# A nanobody on the helical face of a histidine kinase

The site poses a problem of mixed chemistry. Its helices present leucine, methionine and alanine side chains interspersed with glutamates, an arginine and a histidine, so a binder has to cover nonpolar surface without stranding the polar groups beside it. The target is a histidine kinase from a Planctomycetota bacterium, possibly just one domain of it, and the binder is a 112-residue nanobody. Every structure and every effect on binding described here is computed, and none is measured.

Target sequence: MKRQTDAHLEALKQELRVTINELNLLHHPVYPGDPKRIREMELMVAELRQAIGERRALLNAPAPSTPHPG

Starting nanobody: EVQLVESGGGLVQAGGSLRLSCVASGITSRGSVMAWYRQPPGNERDWVATIIGNLIIYADSVKGRFTVSRDNAKNTLYLQMNSLEPEDTATYYCWDDSRHIWGQGTLVTVSS

A model of the two together, with the target as the first chain:
């Protein structure tokens, strides 16, 4: 890990990288993938980007009003 | 407004299985990004798994043992927990990532 960071955020980022790599293979200039599959992958990329953005915002926000016991 | 209600927690022997449910009442947000977290006694809340559409990602500590599924008709998210260990003892929470809301939690106790 690059820092003591959020495992959720790192998992989302890794999944985004995998999804983008697969989408790039479907956009092959000679052997393009199925258009329905491409649309599904593009939607997943958008959903992953949104989830990453929301998680980053939560991690950068002030601590919640319900601190852990102690 | 949307509420999340977890259920299915209880006492189970190590090696056992348990299925948790999280029912979303009211209108759910588009995208429906949801997650399971858990808070062991005296510890911080830990991420367990996230579902985005049909994609499911898991924390390393539960991979291969826990399975998430969703029934959109019932607005219900499930967590199937197999091969339970005492370290899985925690209050399990459902989280709606899009609306930033938590459920009230359901306690799972795994006895040795």
């Amino acid at each position: 890990m690059k820092r003591q960071t959020d495992a959720h955020l790192e998992a989302l980022k890794q999944e985004l990288r995998v999804t983008i790599n697969e989408l790039n293979l479907l956009h092959h200039p000679v052997y393009p993938g199925d258009p329905k599959r491409i649309r599904e992958m593009e939607l997943m990329v958008a959903e992953l980007r949104q989830a990453i953005g929301e998680r980053r915002a939560l991690l950068n926000a002030p601590a919640p009003s319900t601190p852990h016991p102690g | 407004e949307v509420q999340l209600v977890e259920s299915g927690g209880g006492l189970v022997q190590a090696g056992g299985s348990l299925r948790l449910s999280c029912v979303a009442s009211g209108i759910t947000s588009r995208g429906s990004v949801m997650a399971w977290y858990r808070q062991p006694p005296g510890n911080e809340r830990d991420w367990v798994a996230t579902i985005i559409g049909n994609l499911i990602i898991y924390a390393d500590s539960v991979k291969g043992r826990f399975t998430v599924s969703r029934d959109n008709a019932k607005n219900t998210l499930y967590l199937q927990m197999n091969s339970l260990e005492p370290e899985d003892t925690a209050t399990y929470y459902c989280w709606d990532d899009s609306r930033h809301i938590w459920g009230q939690g359901t306690l799972v106790t795994v006895s040795s």

Residues are numbered sequentially along each chain, with no antibody numbering scheme. Each variant carries two edits to the nanobody and is compared with the incumbent, the best design so far.

## CDR2 and its surroundings

The first variant combines I52->N in CDR2 with D97->S in CDR3. I52 packs against the target's M44, E47 and L48, while D97 sits near the like charge of target E54. The pair is predicted to destabilize the complex, and the incumbent stays. No reliable binding geometry emerges. Placing an amide on a largely nonpolar patch may cost more than removing the repulsion gains.

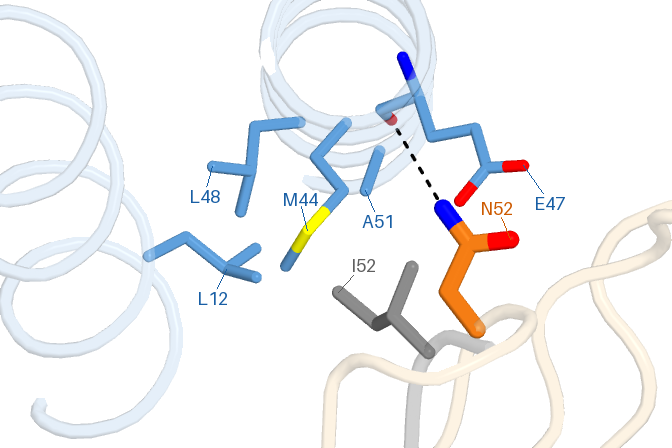
I52->N near target M44, E47 and L48, with the old side chain in gray, the new one in orange and target residues in blue. In every panel, a dashed line is a polar contact in that particular model; the text follows the consensus of the predictions, so the two can differ.

Next come T50->N in CDR2 and S98->N in CDR3. T50 both hydrogen-bonds to and rests against target H8, and S98 has no regular partner. The prediction is a less stable complex, so neither edit is kept. The nanobody's placement is again uncertain. Asparagine can hydrogen-bond, but may lack the shape that fits threonine against the histidine ring.

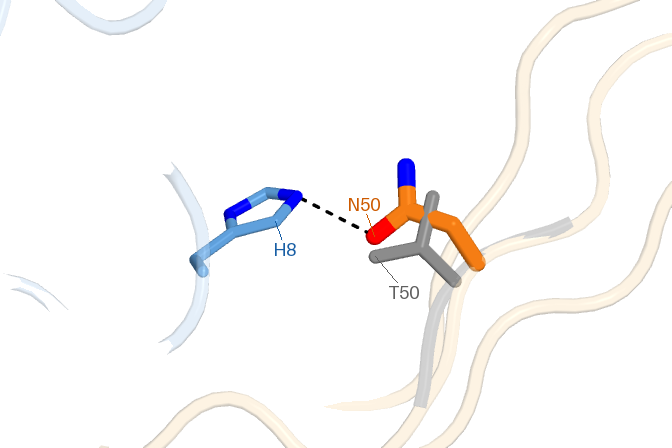
T50->N beside target H8.

L55->I alters a CDR2 residue lying on target E15, M44 and L48, and H100->R replaces a CDR3 residue that only grazes E54. Together they are predicted to stabilize the complex, and this variant becomes the incumbent. I55 keeps the same partners and R100 reaches target L58, although nanobody I52 loses L48. Arginine's long aliphatic stem may supply useful packing, but the two contributions cannot be separated.

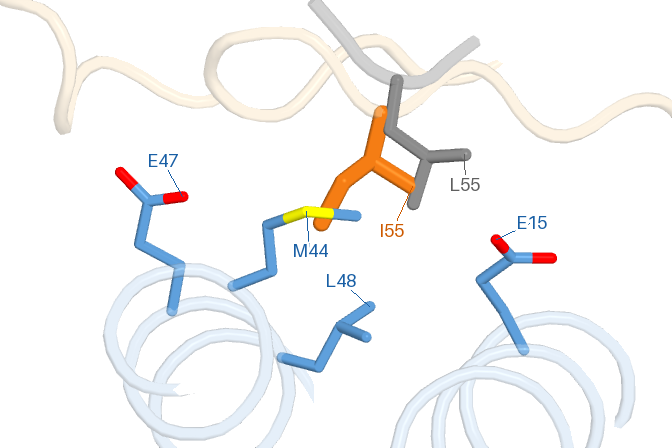
L55->I among target E15, M44, E47 and L48.

G31->Y in CDR1 and W95->L in CDR3 change residues with no lasting hold on the target. They are predicted to destabilize the complex severely and are dropped. The modelled arrangement is unreliable, and direct contacts do not explain the loss. The glycine or the tryptophan may help maintain the nanobody's own shape.

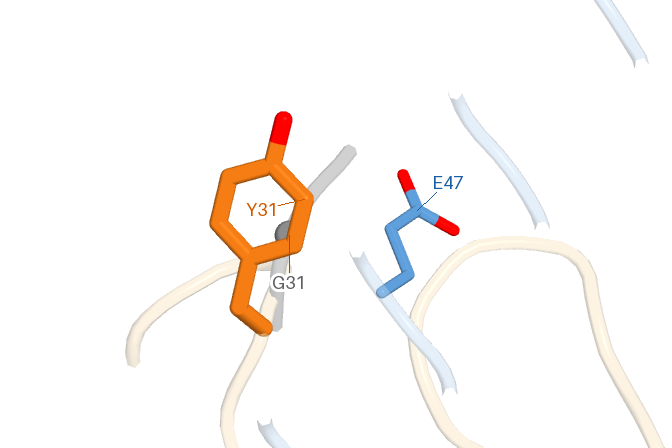
G31->Y with target E47.

I55->Y and R100->Y put aromatic rings where isoleucine meets target E15, M44 and L48 and arginine meets L58. Strong destabilization is predicted, leaving the incumbent in place. The variant finds no convincing fit, perhaps because a rigid ring cannot settle where a compact or flexible chain does.

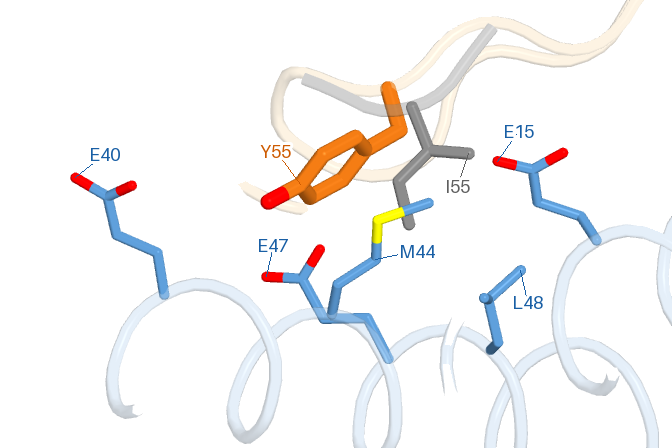
I55->Y near target E15, M44, E47 and L48.

## CDR1 and CDR3 around H8, E54 and R55

V33->Q lengthens a CDR1 residue that just brushes target A51, and D97->E lengthens the acid near target E54. This variant is predicted to stabilize the complex greatly, and both edits are carried forward. Q33 hydrogen-bonds to H8, E54 and the backbone of A51, and also packs on A51. E97 forms a salt bridge with target R55 and lies against R55 and L58.

Elsewhere in the nanobody, Y37 gains a hydrogen bond to R55, I52 meets A51 and W95 meets L58. Reach is a likely explanation for both edits: the amide can join polar groups on different helices, and an extra methylene brings the carboxylate to an opposite charge.

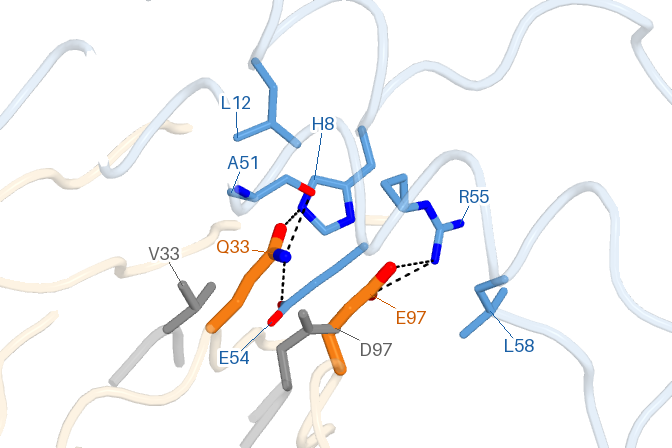
D97->E and V33->Q among target H8, A51, E54, R55 and L58.

E97->T and R100->F remove the acid paired with target R55 and the arginine on L58. The complex is predicted to be much less stable, and the incumbent holds. F100 still covers L58, but T97 only skims E54. Nanobody Q33 loses its bonds to H8 and the A51 backbone, and Y37 its bond to R55, which suggests that these polar contacts depend on one another.

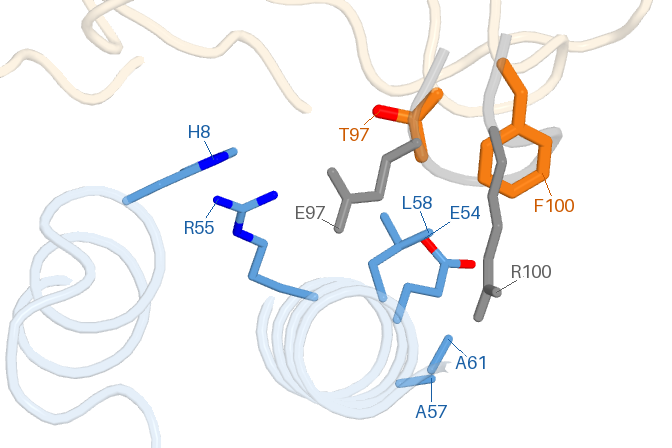
E97->T and R100->F near target E54, R55, A57 and L58.

The next edits are A35->L in CDR1, where alanine lightly touches target H8, and I57->N in CDR2, where isoleucine covers A11, L12 and E15. A large predicted destabilization rules the pair out. No dependable docking remains. Leucine may crowd H8, while asparagine is a poor match for the nonpolar A11 and L12.

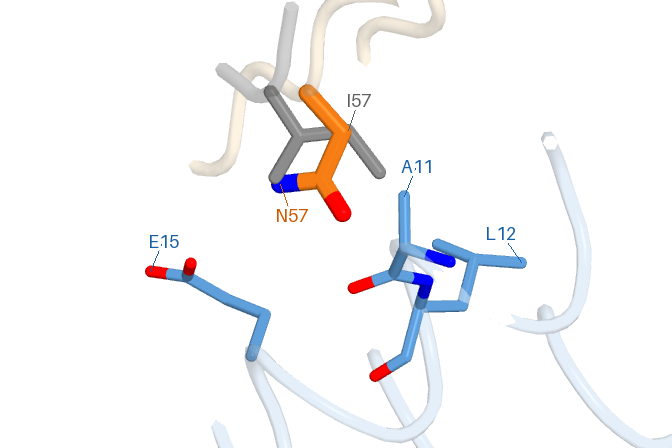
I57->N beside target A11, L12 and E15.

G53->Y changes a CDR2 glycine at the edge of target E47, and S98->N changes a serine that now hydrogen-bonds to E54. These edits are predicted to destabilize the complex heavily and are discarded. The nanobody shifts, Y53 finds no consistent partner and N98 hardly reaches E54. Nanobody Q33 lets go of H8 and A51, so the cost may lie in displacing the whole interface.

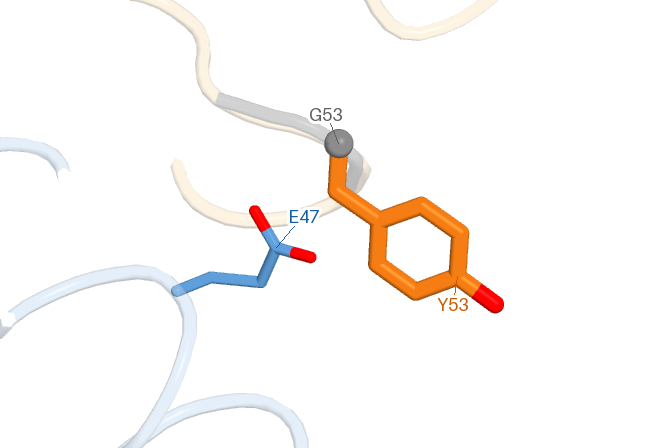
G53->Y near target E47.

A35->Y enlarges the alanine next to target H8, while S98->A removes the hydroxyl bonded to E54. Predicted stability falls sharply, and neither edit survives. Y35 packs on H8, but nanobody Q33 loses its bonds to H8 and the A51 backbone, and Y37 its bond to R55. A98 is disengaged, and nanobody E97 ends up near the like charge of E54. The ring probably intrudes on space the polar network needs.

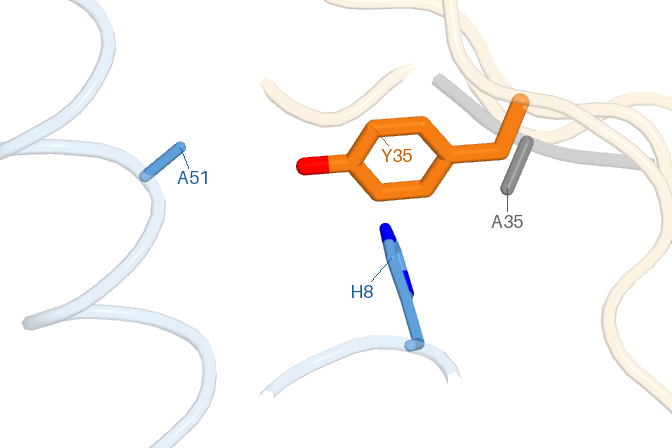
A35->Y beside target H8 and A51.

Q33->V reverts the glutamine that links target H8, A51 and E54, and A35->L again replaces the alanine bordering H8. The variant is predicted to destabilize the complex and is set aside. V33 retains only packing on A51, and L35 leans on H8. Nanobody Y37 loses its bond to H8, I52 leaves A51 and E97 stops packing on R55. Added nonpolar contact apparently does not make up for the hydrogen bonds.

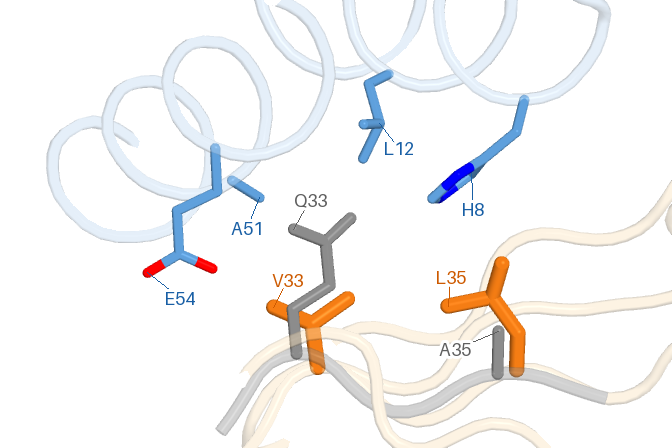
Q33->V and A35->L among target H8, L12, A51 and E54.

## The CDR2 turn and its neighbours

G53->N and N54->K change adjacent residues, the first skirting target E47 and the second without a steady partner. Stabilization of the complex is predicted, making this variant the incumbent. N53 hydrogen-bonds to E47 and packs against it, while K54 stays free. The amide is the more evident explanation, though lysine could add longer-range attraction to the target's glutamates.

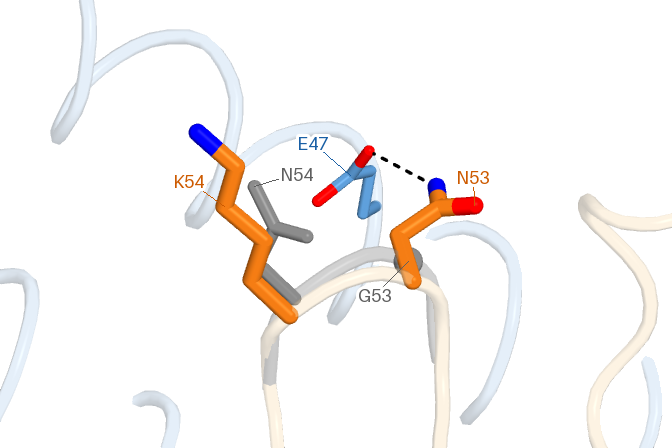
G53->N and N54->K near target E47.

I57->L swaps isomers over target A11, L12 and E15, and S98->G removes the side chain bonded to E54. Predicted stability is essentially unchanged, so the incumbent remains. L57 covers the same residues, G98 scarcely meets E54, and nanobody W102 loses target P67. Unless the effects cancel, position 57 accepts either aliphatic shape and the serine's bond is dispensable.

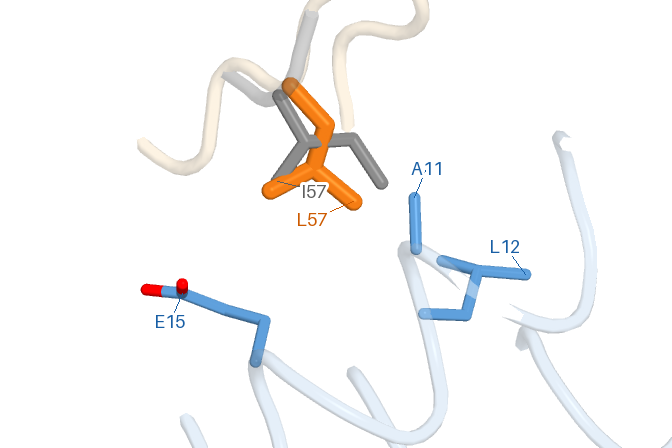
I57->L against target A11, L12 and E15.

I52->V trims the residue resting on target A51, and R100->F replaces the arginine on L58. The pair is predicted to destabilize the complex greatly and is not retained. V52 touches E47 and A51, and F100 touches L58 and P64, so the contacts offer no clear explanation. R100->F features in both this and an earlier large loss, which hints that arginine provides something beyond packing, perhaps its charge.

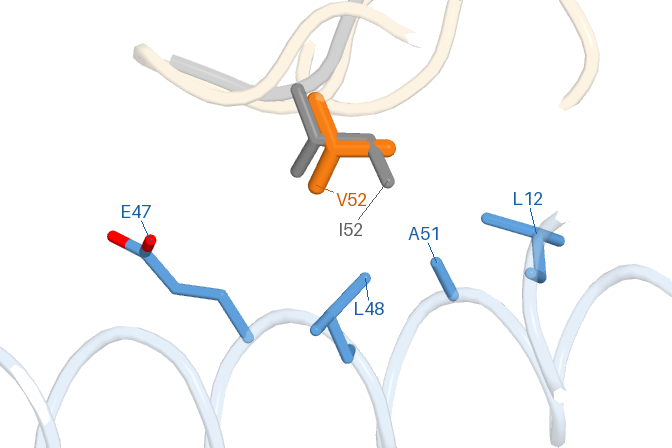
I52->V near target E47, L48 and A51.

T28->E in CDR1 and I56->T in CDR2 alter residues that make no sustained contact with the target. The complex is predicted to be about as stable as before, and the edits are not adopted. Neither new side chain engages, though nanobody W102 slips off target P67. Both positions probably lie outside the working interface.

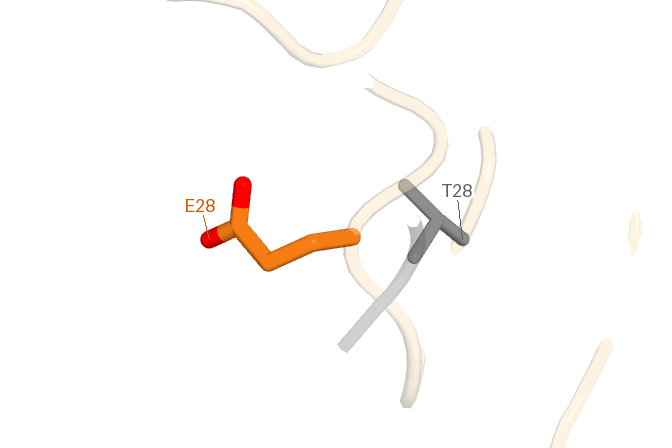
T28->E, with no target residue close enough to be drawn.

## The surface from H8 to L58

A35->H replaces the alanine just touching target H8, and E97->W replaces the salt-bridge partner of R55. The prediction is severe destabilization, and the incumbent stands. No trustworthy binding mode appears. The variant removes a charge pair and adds rings to the polar region, and either could be responsible.

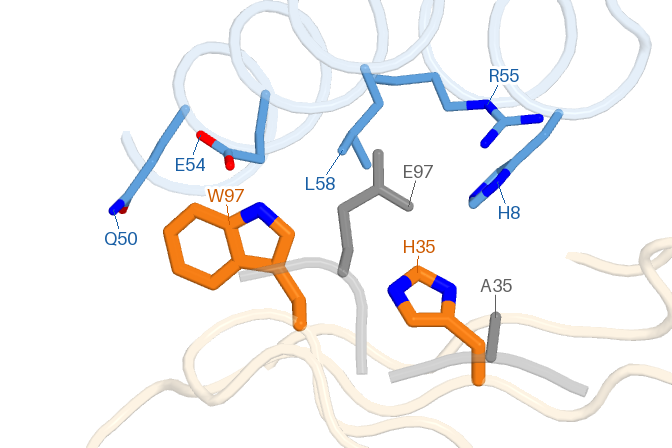
E97->W and A35->H near target H8, E54, R55 and L58.

T50->F and N53->T change residues that hydrogen-bond to and pack on target H8 and E47, respectively. They are predicted to destabilize the complex substantially and are left behind. T53 keeps a bond to E47, while F50 spreads over H8, L12 and A51 but cannot hydrogen-bond. Nanobody Q33 gains packing on E54 yet loses the A51 backbone. As with asparagine at position 50, threonine's combination of small size and a hydroxyl seems hard to replace.

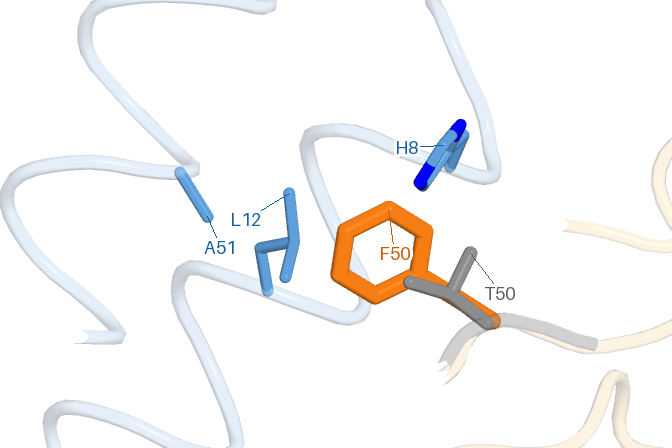
T50->F among target H8, L12 and A51.

A35->P puts proline at the margin of target H8, and R100->S shortens the residue on L58. The resulting complex is predicted to be far less stable, so the incumbent is kept. P35 packs on H8 and nanobody I55 regains E15, but S100 barely reaches L58 and nanobody S98 loses its bond to E54. Proline may distort its strand, and serine lacks arginine's length and charge.

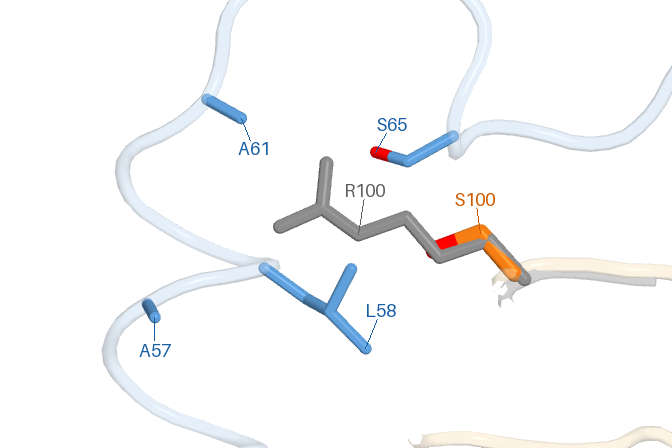
R100->S near target A57, L58, A61 and S65.

## The whole interface

The best design overall carries V33->Q, G53->N, N54->K, L55->I, D97->E and H100->R. It is predicted to form a far more stable complex than the starting nanobody, with moderate confidence in the modelled interface.

Final nanobody: EVQLVESGGGLVQAGGSLRLSCVASGITSRGSQMAWYRQPPGNERDWVATIINKIIIYADSVKGRFTVSRDNAKNTLYLQMNSLEPEDTATYYCWDESRRIWGQGTLVTVSS

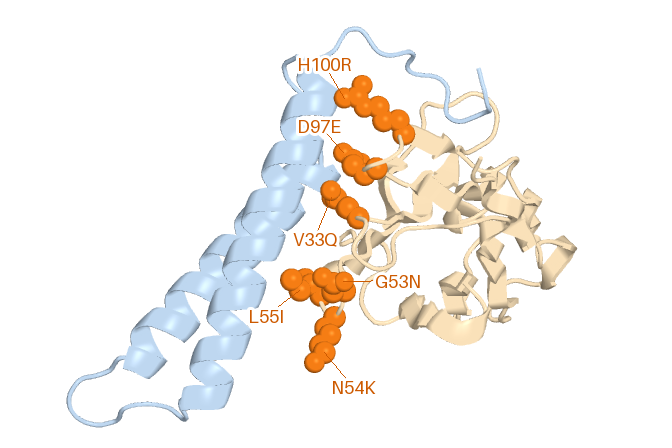
The whole final complex, with the target in pale blue, the nanobody in pale orange and side chains that differ from the start as orange spheres.

## What this target wants from a binder

The predictions favor a polar centre with enough reach: glutamine at nanobody position 33 to join target H8, A51 and E54, and glutamate at 97 to pair with R55. Nanobody T50 and Y37 complete this network at H8 and R55, and a modest hydrogen-bonding residue such as asparagine at 53 suits target E47.

Around that centre, the predictions favor aliphatic packing, with isoleucine at 52 on target A51, isoleucine at 55 on M44 and L48, and isoleucine or leucine at 57 on A11 and L12. Nanobody W95 and R100 cover target L58, and framework W47 covers A7, H8 and A11. Positions 28 and 56 appear tolerant, and the serine at 98 may be optional.

Variants that replace the nanobody's A35, R100 or T50, put asparagine on the nonpolar patches, or introduce aromatic rings all fare worse in the predictions. Because the edits come in pairs, these individual preferences remain inferences. The recurring caution is that extra bulk near target H8 can add contact while breaking the hydrogen bonds that appear to organize the interface.